# A nanobody against a cyanobacterial DUF4253 domain

The target is a DUF4253 domain-containing protein from Cyanophyceae.

Target sequence: MMKHMDLNQAFNQIRTLGTNGINCDVTTENIIERLSTWSKNFEFDVLEIDYATVKLAFKTMPKELRKFCEEVYEFCPDTIDQGYGCLMDLIEIAEAHGQQIPPENLELMEGLDPDSDDFGLEVMQRDLLRTKTLTLWWD

Starting nanobody, numbered sequentially like the target: EVQLVESGGGLVQPGGSLRLSCVGSGRTSRIKAMGWYRQAPGQEPEFLARIDRTGDAEYADSVKGRFTISRDLAKSTVYLQMDYLKPEDTAVYYCNALFRIGNLEAWGQGTQVTVSS

Folding the sequences together gives this model.
């Protein structure tokens, strides 16, 4: 049903929707420029675009994945601060509501210290390698 | 810390309508979709509807045409409009939030809907 968009199609849709993270001082043009810069480094398609979200599918992975994840965190802090860095908090919430935790969450954390400064970035790296997708959001 | 609070439940006669609300608070940027389930005594929870941040909605076949999910784009609030209610709709209705990673969820405390003469 949903098709991968090439970069030109994605940029046109981002401009048309006015996709931005204005609450985080990220403009529509900032997003387009960042994706354009990344496209010089690795290949990807855009899977989803909405008013404050962009989802990518990697065709090739960035050469230095850890450094890429650091760039993602700088550009889109919620990926760590409300996402991967909070995985333990999200698990606790889900357990408190009786959810049996999907086992891939435990695999993402295996061997990691949840209190380390690197926890979120390590979990992100593992999940990007596993899923070959990245979601950015600024809402 | 994400909290979901439902409201709008109550007693209604068959054929009547109710509108449920669910207000999310706390770190709501963690949420990618919100929805509604219900559970009658002695039964398993039943999915009813879900809406994502783009406004795309999904419904269970059992409620299509009678229930409508919507959201307030400016707030982490979702609504369930329930029309032509039947006694079989009697249940506790739960708000649900699906987080952006991990396929992890949070739930509200539930609101009772009773459809009776």
């Amino acid at each position: 049903m949903m098709k991968h968009m090439d970069l030109n199609q994605a940029f046109n849709q981002i401009r048309t929707l006015g996709t931005n993270g204005i609450n985080c001082d990220v403009t529509t043009e900032n997003i387009i420029e960042r994706l354009s810069t990344w496209s010089k480094n690795f290949e990807f398609d855009v899977l989803e675009i909405d008013y404050a979200t962009v989802k990518l599918a990697f065709k090739t992975m960035p050469k230095e994945l850890r450094k890429f994840c650091e760039e993602v965190y700088e550009f889109c802090p919620d990926t760590i601060d409300q996402g991967y860095g909070c995985l333990m908090d999200l698990i606790e919430i889900a357990e408190a509501h009786g959810q049996q935790i999907p086992p891939e969450n435990l695999e993402l954390m295996e061997g990691l210290d949840p209190d380390s400064d690197d926890f979120g970035l390590e979990v992100m790296q593992r999940d990007l390698l596993r899923t070959k997708t990245l979601t950015l959001w600024w809402d | 810390e994400v909290q979901l609070v439902e409201s709008g439940g109550g007693l209604v006669q068959p054929g009547g309508s109710l509108r449920l609300s669910c207000v999310g608070s706390g770190r709501t940027s963690r949420i990618k979709a919100m929805g509604w389930y219900r559970q009658a005594p002695g039964q398993e929870p039943e999915f009813l509807a879900r809406i994502d941040r783009t406004g795309d909605a999904e419904y269970a076949d059992s409620v299509k045409g009678r229930f409508t999910i919507s959201r307030d784009l400016a707030k982490s609030t979702v609504y369930l409009q329930m029309d032509y209610l039947k006694p079989e709709d009697t249940a506790v209705y739960y708000c649900n939030a699906l987080f952006r990673i991990g396929n992890l969820e949070a739930w509200g405390q539930g609101t009772q809907v009773t459809v009776s003469s």

All structures and effects described here are computed, and none rests on a binding measurement.

## CDR1 and CDR3

The first design combines S29Y in CDR1 with F99V and G102T in CDR3, and is predicted to diminish binding severely. In the parent, here the starting nanobody, the backbone of S29 hydrogen-bonds to target W137, F99 rests on target L90 and I93, and the backbone of G102 hydrogen-bonds to target N105. The variant has no reliable bound structure, so the loss cannot be traced to one mutation. None is retained.

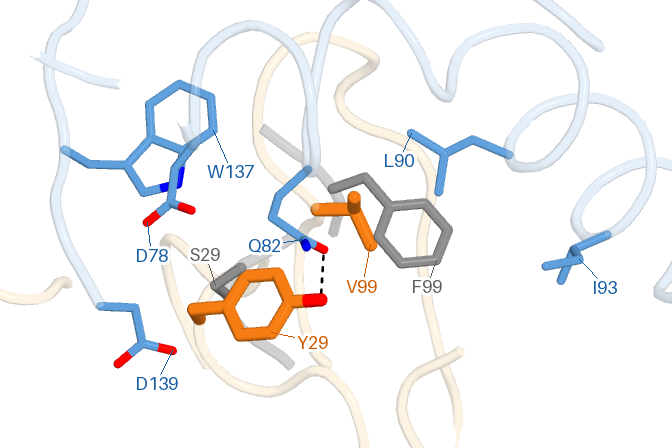
S29Y and F99V near target Q82, L90, I93 and W137, with old side chains in gray, new ones in orange and target residues in blue. Here and below, any dashes link polar atoms that lie close in one sampled model; only those that persist from model to model count as bonds in the text.

## The CDR2 periphery

D56S is predicted to leave binding essentially unchanged. Neither aspartate nor serine makes a lasting contact with the target from this CDR2 position, which probably explains why removing the charge matters so little. The parent keeps D56.

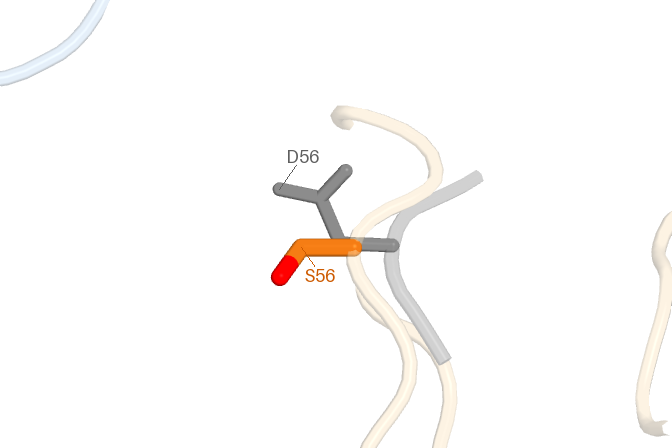
The nanobody's D56S site, with no target residue near enough to be drawn.

## CDR3 against the target's helix and strand

L104I, in CDR3, is predicted to impair binding greatly. The parent's leucine sits against a hydrophobic patch formed by target L90, I91 and A94, on a helix, and target I101, in a loop. With isoleucine, the complex cannot be modelled with confidence. The two side chains are equal in size, but isoleucine branches closer to the backbone, suggesting that shape matters here. L104 stays.

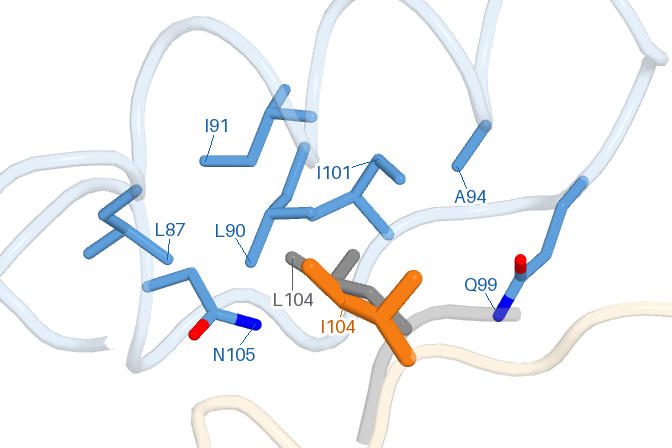
L104I beside target L90, I91, A94 and I101.

Also in CDR3, R100M is predicted to improve binding. Arginine lies against target W137 and forms a salt bridge with target D139. Methionine gives up the bridge but keeps the tryptophan contact and reaches target T135, while nanobody S29 adds a contact with target Q82 and a hydrogen bond to W137. A flexible, nonpolar chain plausibly suits this strand surface well enough to offset the lost charge pair. This design becomes the parent.

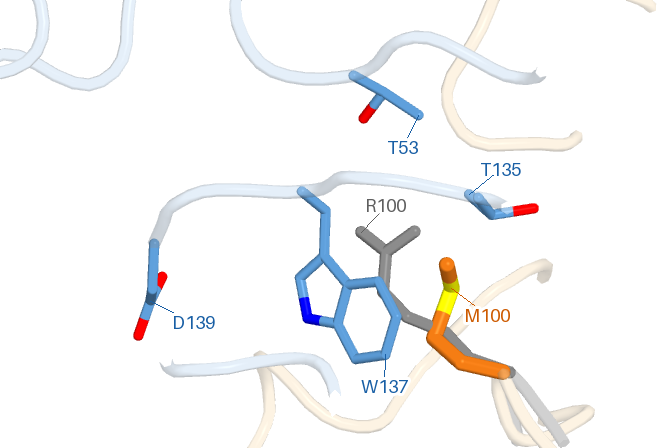
R100M with target T135, W137 and D139.

For L104S, the prediction is sharply diminished binding. No credible bound arrangement emerges to replace leucine's contacts with target L90, I91, A94 and I101. A small, polar serine would presumably leave much of that greasy patch uncovered, and the mutation is dropped.

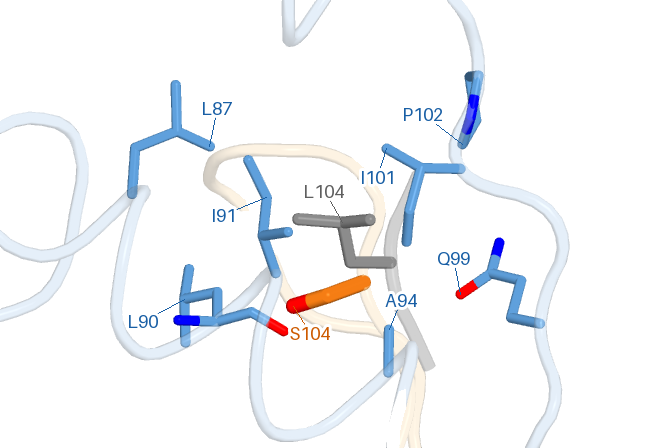
L104S laid onto the parent's pose, near target L90, I91, A94 and I101.

## CDR2 beside target D50

T54G is predicted to boost binding. Threonine presses its side chain against target D50, whereas glycine forms a backbone hydrogen bond to the same residue. Removing the side chain may let CDR2 approach more closely or adopt a more favorable backbone shape. The new parent carries both T54G and R100M.

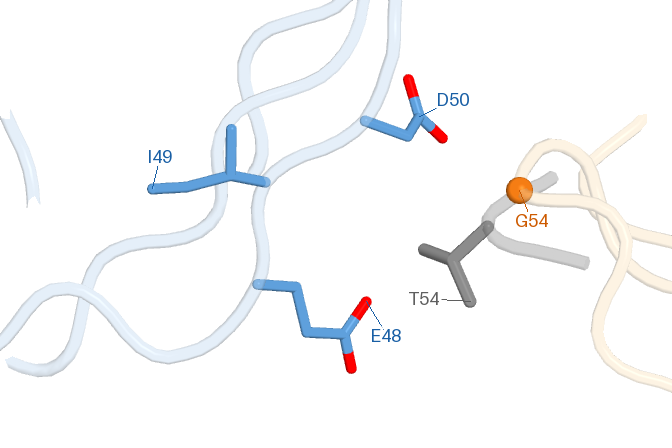
T54G alongside target E48, I49 and D50.

## CDR1 and CDR3 around target L90

The CDR1 mutation R30L is predicted to impair binding. Arginine lies along target Q82, C86 and L90, hydrogen-bonds to Q82 and pairs with target D89. Leucine keeps only the packing against Q82 and L90. On the nanobody, R27 takes up a salt bridge with D89, S29 hydrogen-bonds to Q82, and framework W107 gains a backbone hydrogen bond to target H97. These gains apparently fall short in this background, and the parent keeps R30.

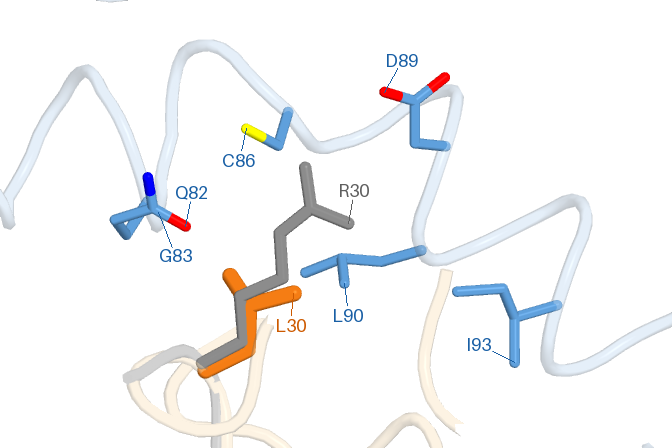
R30L among target Q82, C86, D89 and L90.

With F99W, binding is predicted to diminish. Tryptophan contacts target L90 and I93 just as phenylalanine does, but nanobody R30 loses its salt bridge to target D89 and its contact with L90, while R27 gains a contact with target Q82. The larger ring may disturb the neighboring CDR1 without finding new surface of its own. F99 is retained.

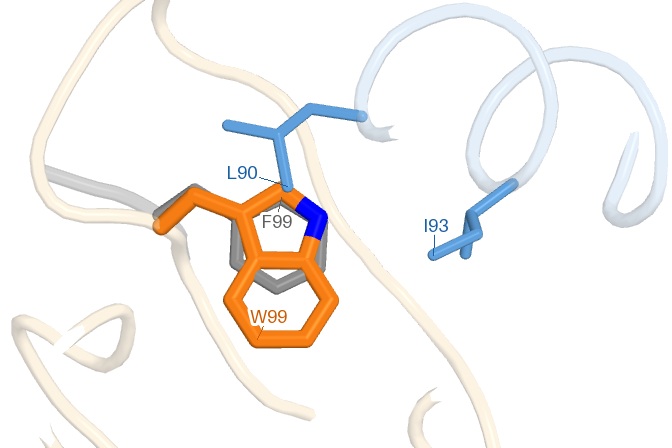
F99W against target L90 and I93.

## CDR2 and the hydrophobic side chains of CDR3

Introduced into the current parent, D56S has no appreciable predicted effect on binding. Neither side chain engages the target consistently, even with glycine now at nanobody position 54, and the mutation is not adopted.

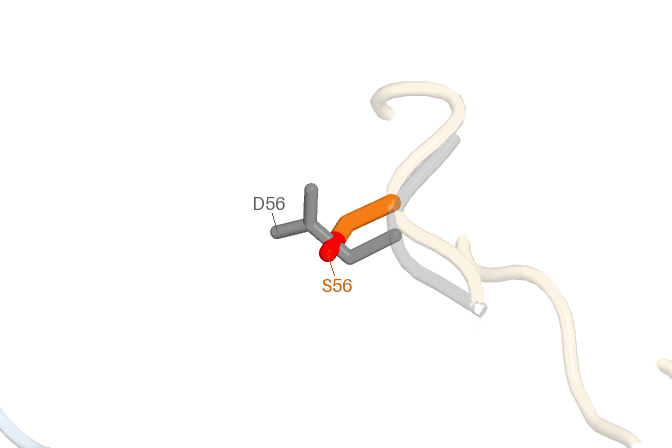
D56S in the nanobody, with no target residue within drawing range.

Together, R53K in CDR2 and F99V and L104N in CDR3 are predicted to impair binding drastically. In the parent, R53 hydrogen-bonds to target T53 and touches target W137, while F99 and L104 cover the hydrophobic surface around target L90. The variant cannot be placed reliably on the target. Shrinking one nonpolar side chain and making the other polar is a likely cause, although the individual effects are not separated. All three mutations are discarded.

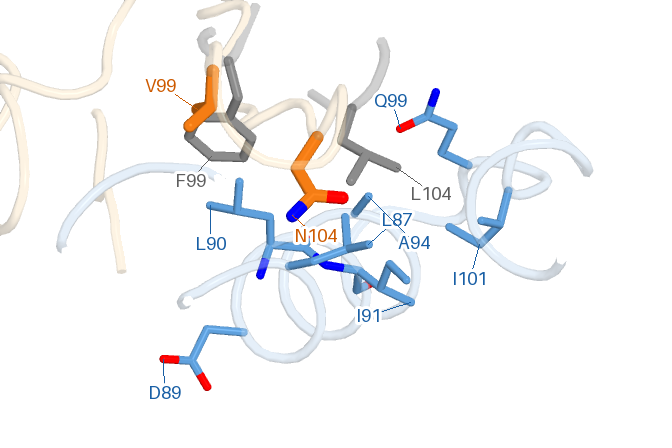
L104N and F99V laid onto the parent's pose, near target L87, L90, I91 and A94.

## CDR1 and CDR3 around target Q82 to Y84

The combination of R30L, the reversion M100R and the CDR3 mutation I101V is predicted to improve binding. L30 packs against target Q82 and L90, giving up arginine's polar bonds and its contact with target C86, and nanobody R27 again pairs with target D89. R100 trades the contact with target T135 for the salt bridge to target D139, still touching target W137. V101 covers target G83 and Y84, as isoleucine does. Elsewhere, framework V2 gains packing on target I93 and a backbone hydrogen bond to target H97, while nanobody S29 loses its backbone bond to W137 and its contact with D139.

R30L alone is unfavorable in the same parent, and methionine outperforms arginine at position 100 in the starting sequence, so these preferences may depend on context. I101V is not tested alone and cannot be given the credit. The whole combination is carried forward, giving a parent with L30, G54, R100 and V101.

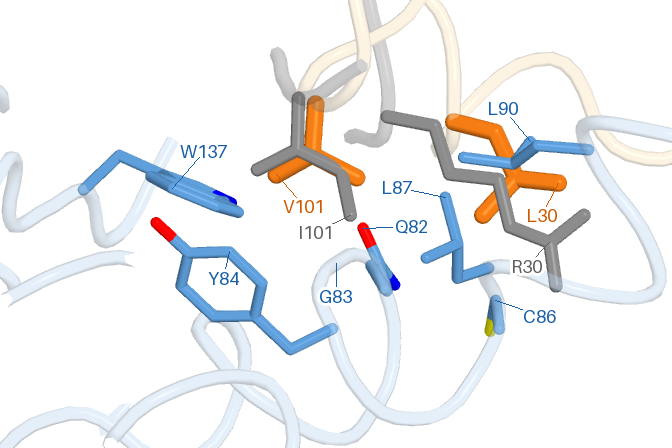
R30L and I101V with target Q82, G83, Y84 and L90.

## The edge of CDR2

In this background, D56S is predicted neither to boost nor to diminish binding noticeably. Serine grazes target D50, where aspartate has no persistent contact, but so marginal an interaction seems to add little. D56 remains.

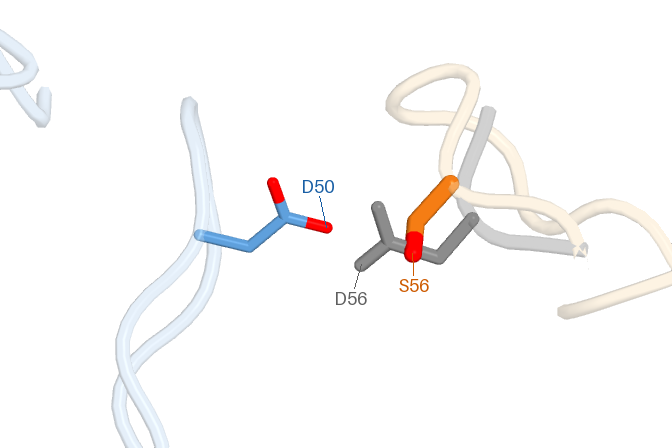
D56S near target D50.

## The target's helical face

R27K in CDR1, with V101I and L104F in CDR3, is predicted to diminish binding substantially. Lysine preserves the salt bridge to target D89 and also packs against it. The nanobody's I101 adds target L90 to its contacts with target G83 and Y84, and F104 keeps leucine's partners while reaching target L87 and N105. These added contacts do not explain the loss. Crowding by the larger side chains is possible, but no mutation is isolated, and the parent stands.

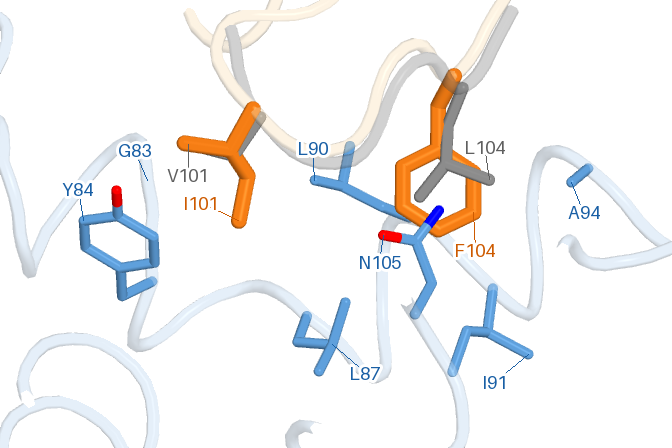
L104F and V101I among target G83, Y84, L87, L90, I91 and A94.

L104I, applied to the current parent, is again predicted to impair binding severely. This time a bound structure is available: isoleucine touches target L90 and A94 but misses target I91 and I101, both of which leucine reaches. Nanobody R53 also loses its backbone hydrogen bond to target Y51. The incomplete coverage supports the inference that this patch selects for shape as well as hydrophobicity. Leucine is kept.

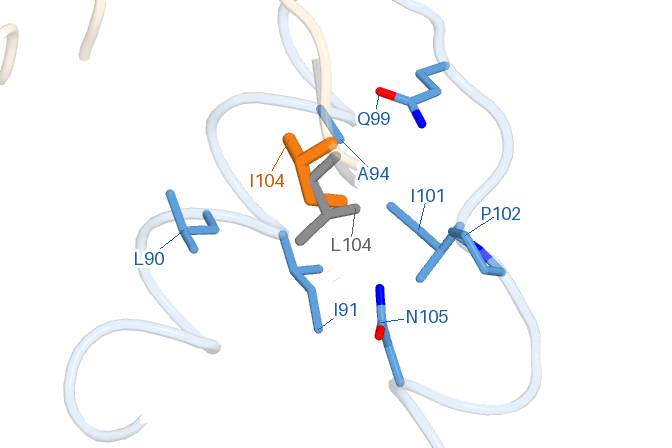
L104I facing target L90, I91, A94 and I101.

F99L is predicted to diminish binding greatly. Leucine fails to maintain phenylalanine's contacts with target L90 and I93, and the nanobody shifts on the target. Its V2 loses target I93 and H97, and its R27 loses target D89. Instead, CDR1 engages target W137 and D139, with S29 contacting both and L30 packing on the tryptophan. Given the tryptophan result as well, phenylalanine appears to be the size that best seats the nanobody on this helix, and it stays.

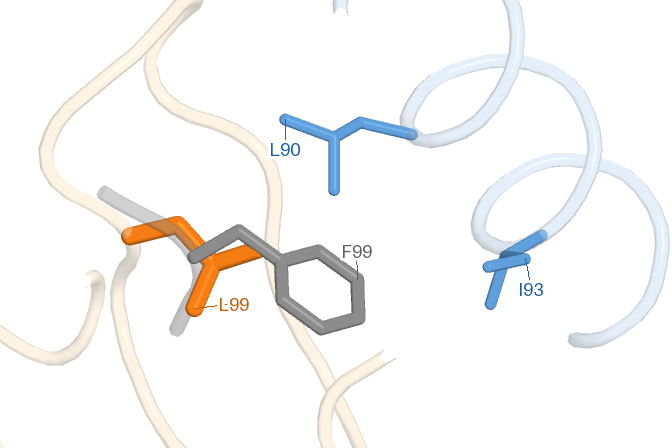
F99L next to target L90 and I93.

## CDR3 and CDR2 from target Y84 to D50

A large impairment of binding is predicted for V101P. Proline touches target G83 and Y84 just as valine does, so the contacts offer no explanation. Its ring restricts the backbone and removes an amide hydrogen, either of which could strain CDR3. The parent retains V101.

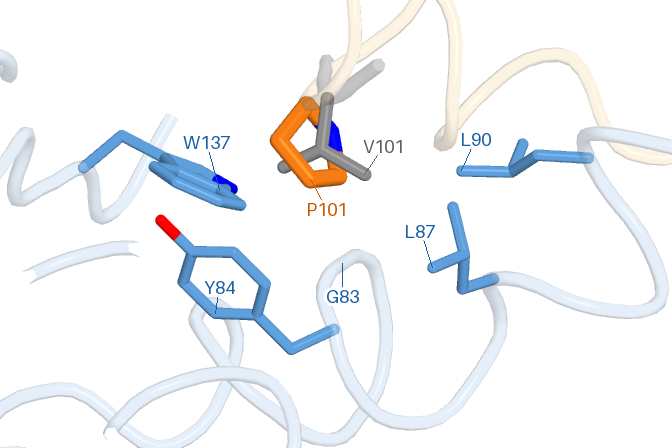
V101P beside target G83 and Y84.

G54D in CDR2, combined with R100L and N103G in CDR3, is predicted to impair binding strongly. Glycine 54 only brushes target D50 and Y51 in this parent. Aspartate packs on target Y51 and A52 and hydrogen-bonds to the A52 backbone, but brings its negative charge close to D50. L100 keeps target W137 and adds target Q82 and G83, at the cost of the salt bridge to target D139. G103 preserves asparagine's backbone hydrogen bond to target Q99.

Elsewhere, nanobody R53 exchanges its backbone bond to Y51 for packing on W137, and L104 loses target I101. Charge repulsion and a more flexible CDR3 may both contribute; the lost salt bridge is a less certain cause, since R100M also removes it. None of the mutations is kept.

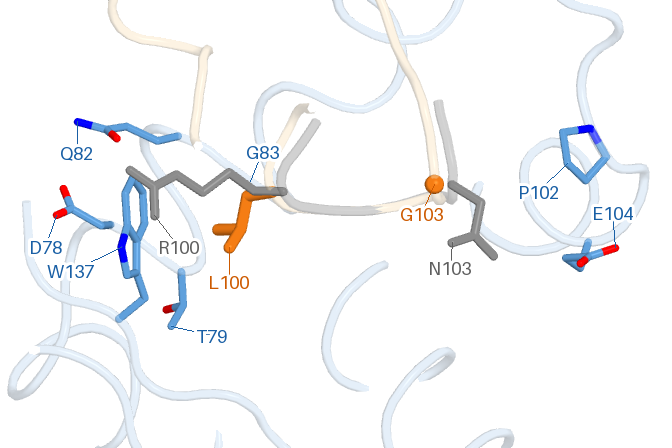
R100L and N103G with target Q82, G83, P102 and W137.

## The patch around target I91

L104R is predicted to diminish binding drastically, and it yields no trustworthy model of the complex. A long, charged side chain is probably a poor match for target L90, I91, A94 and I101, the nonpolar residues that leucine covers. The parent is unchanged.

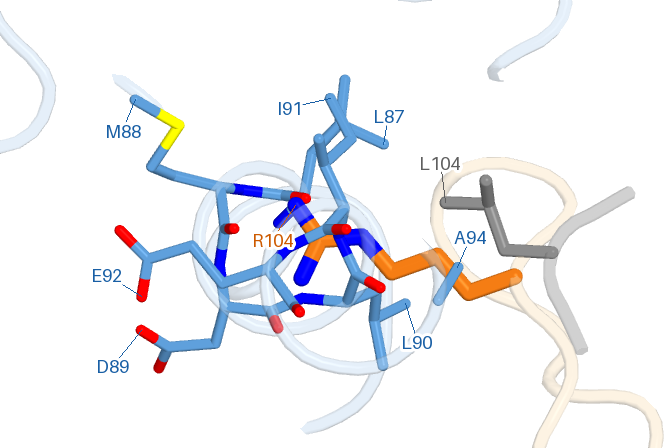
L104R laid onto the parent's pose, near target L87, L90, I91 and A94.

## What the target asks of a binder

The best design differs from the start by R30L, T54G and I101V. It is predicted to bind far better, and its interface is modelled with confidence.

Final sequence: EVQLVESGGGLVQPGGSLRLSCVGSGRTSLIKAMGWYRQAPGQEPEFLARIDRGGDAEYADSVKGRFTISRDLAKSTVYLQMDYLKPEDTAVYYCNALFRVGNLEAWGQGTQVTVSS

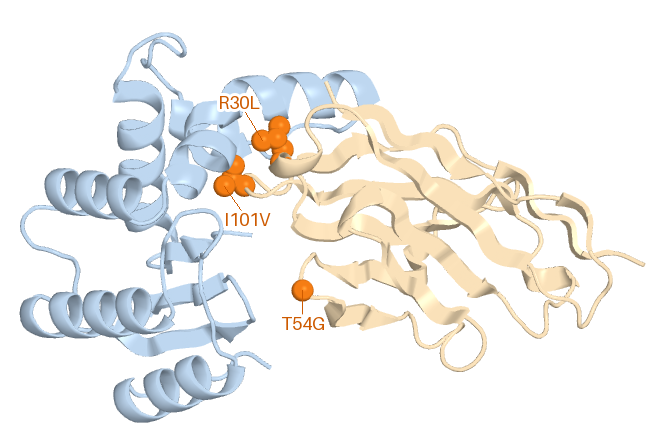
The final complex, with the target in pale blue, the nanobody in pale orange and side chains that differ from the start as orange spheres.

The predictions favor a closely fitted hydrophobic core in CDR3: leucine at 104 against target L90, I91, A94 and I101, and phenylalanine at 99 against target L90 and I93. Valine or isoleucine at nanobody position 101 covers target G83 and Y84. Backbone hydrogen bonds from nanobody G102 to target N105, and from N103 and E105 to target Q99, flank this core, while framework V2 and W107 engage target H97.

Around it, the favored design meets acidic residues with arginines, pairing R27 with target D89 and both R53 and R100 with target D139. Position 100 takes a long side chain against target W137, and methionine also serves. Glycine is preferred to threonine at 54, aspartate and serine are interchangeable at 56, and leucine at 30 is favored only alongside R100 and V101.

The predictions argue against replacing L104 or F99, even with similar hydrophobic residues, and against proline at 101. More tentatively, they discourage adding negative charge near target D50, which already lies close to nanobody D52.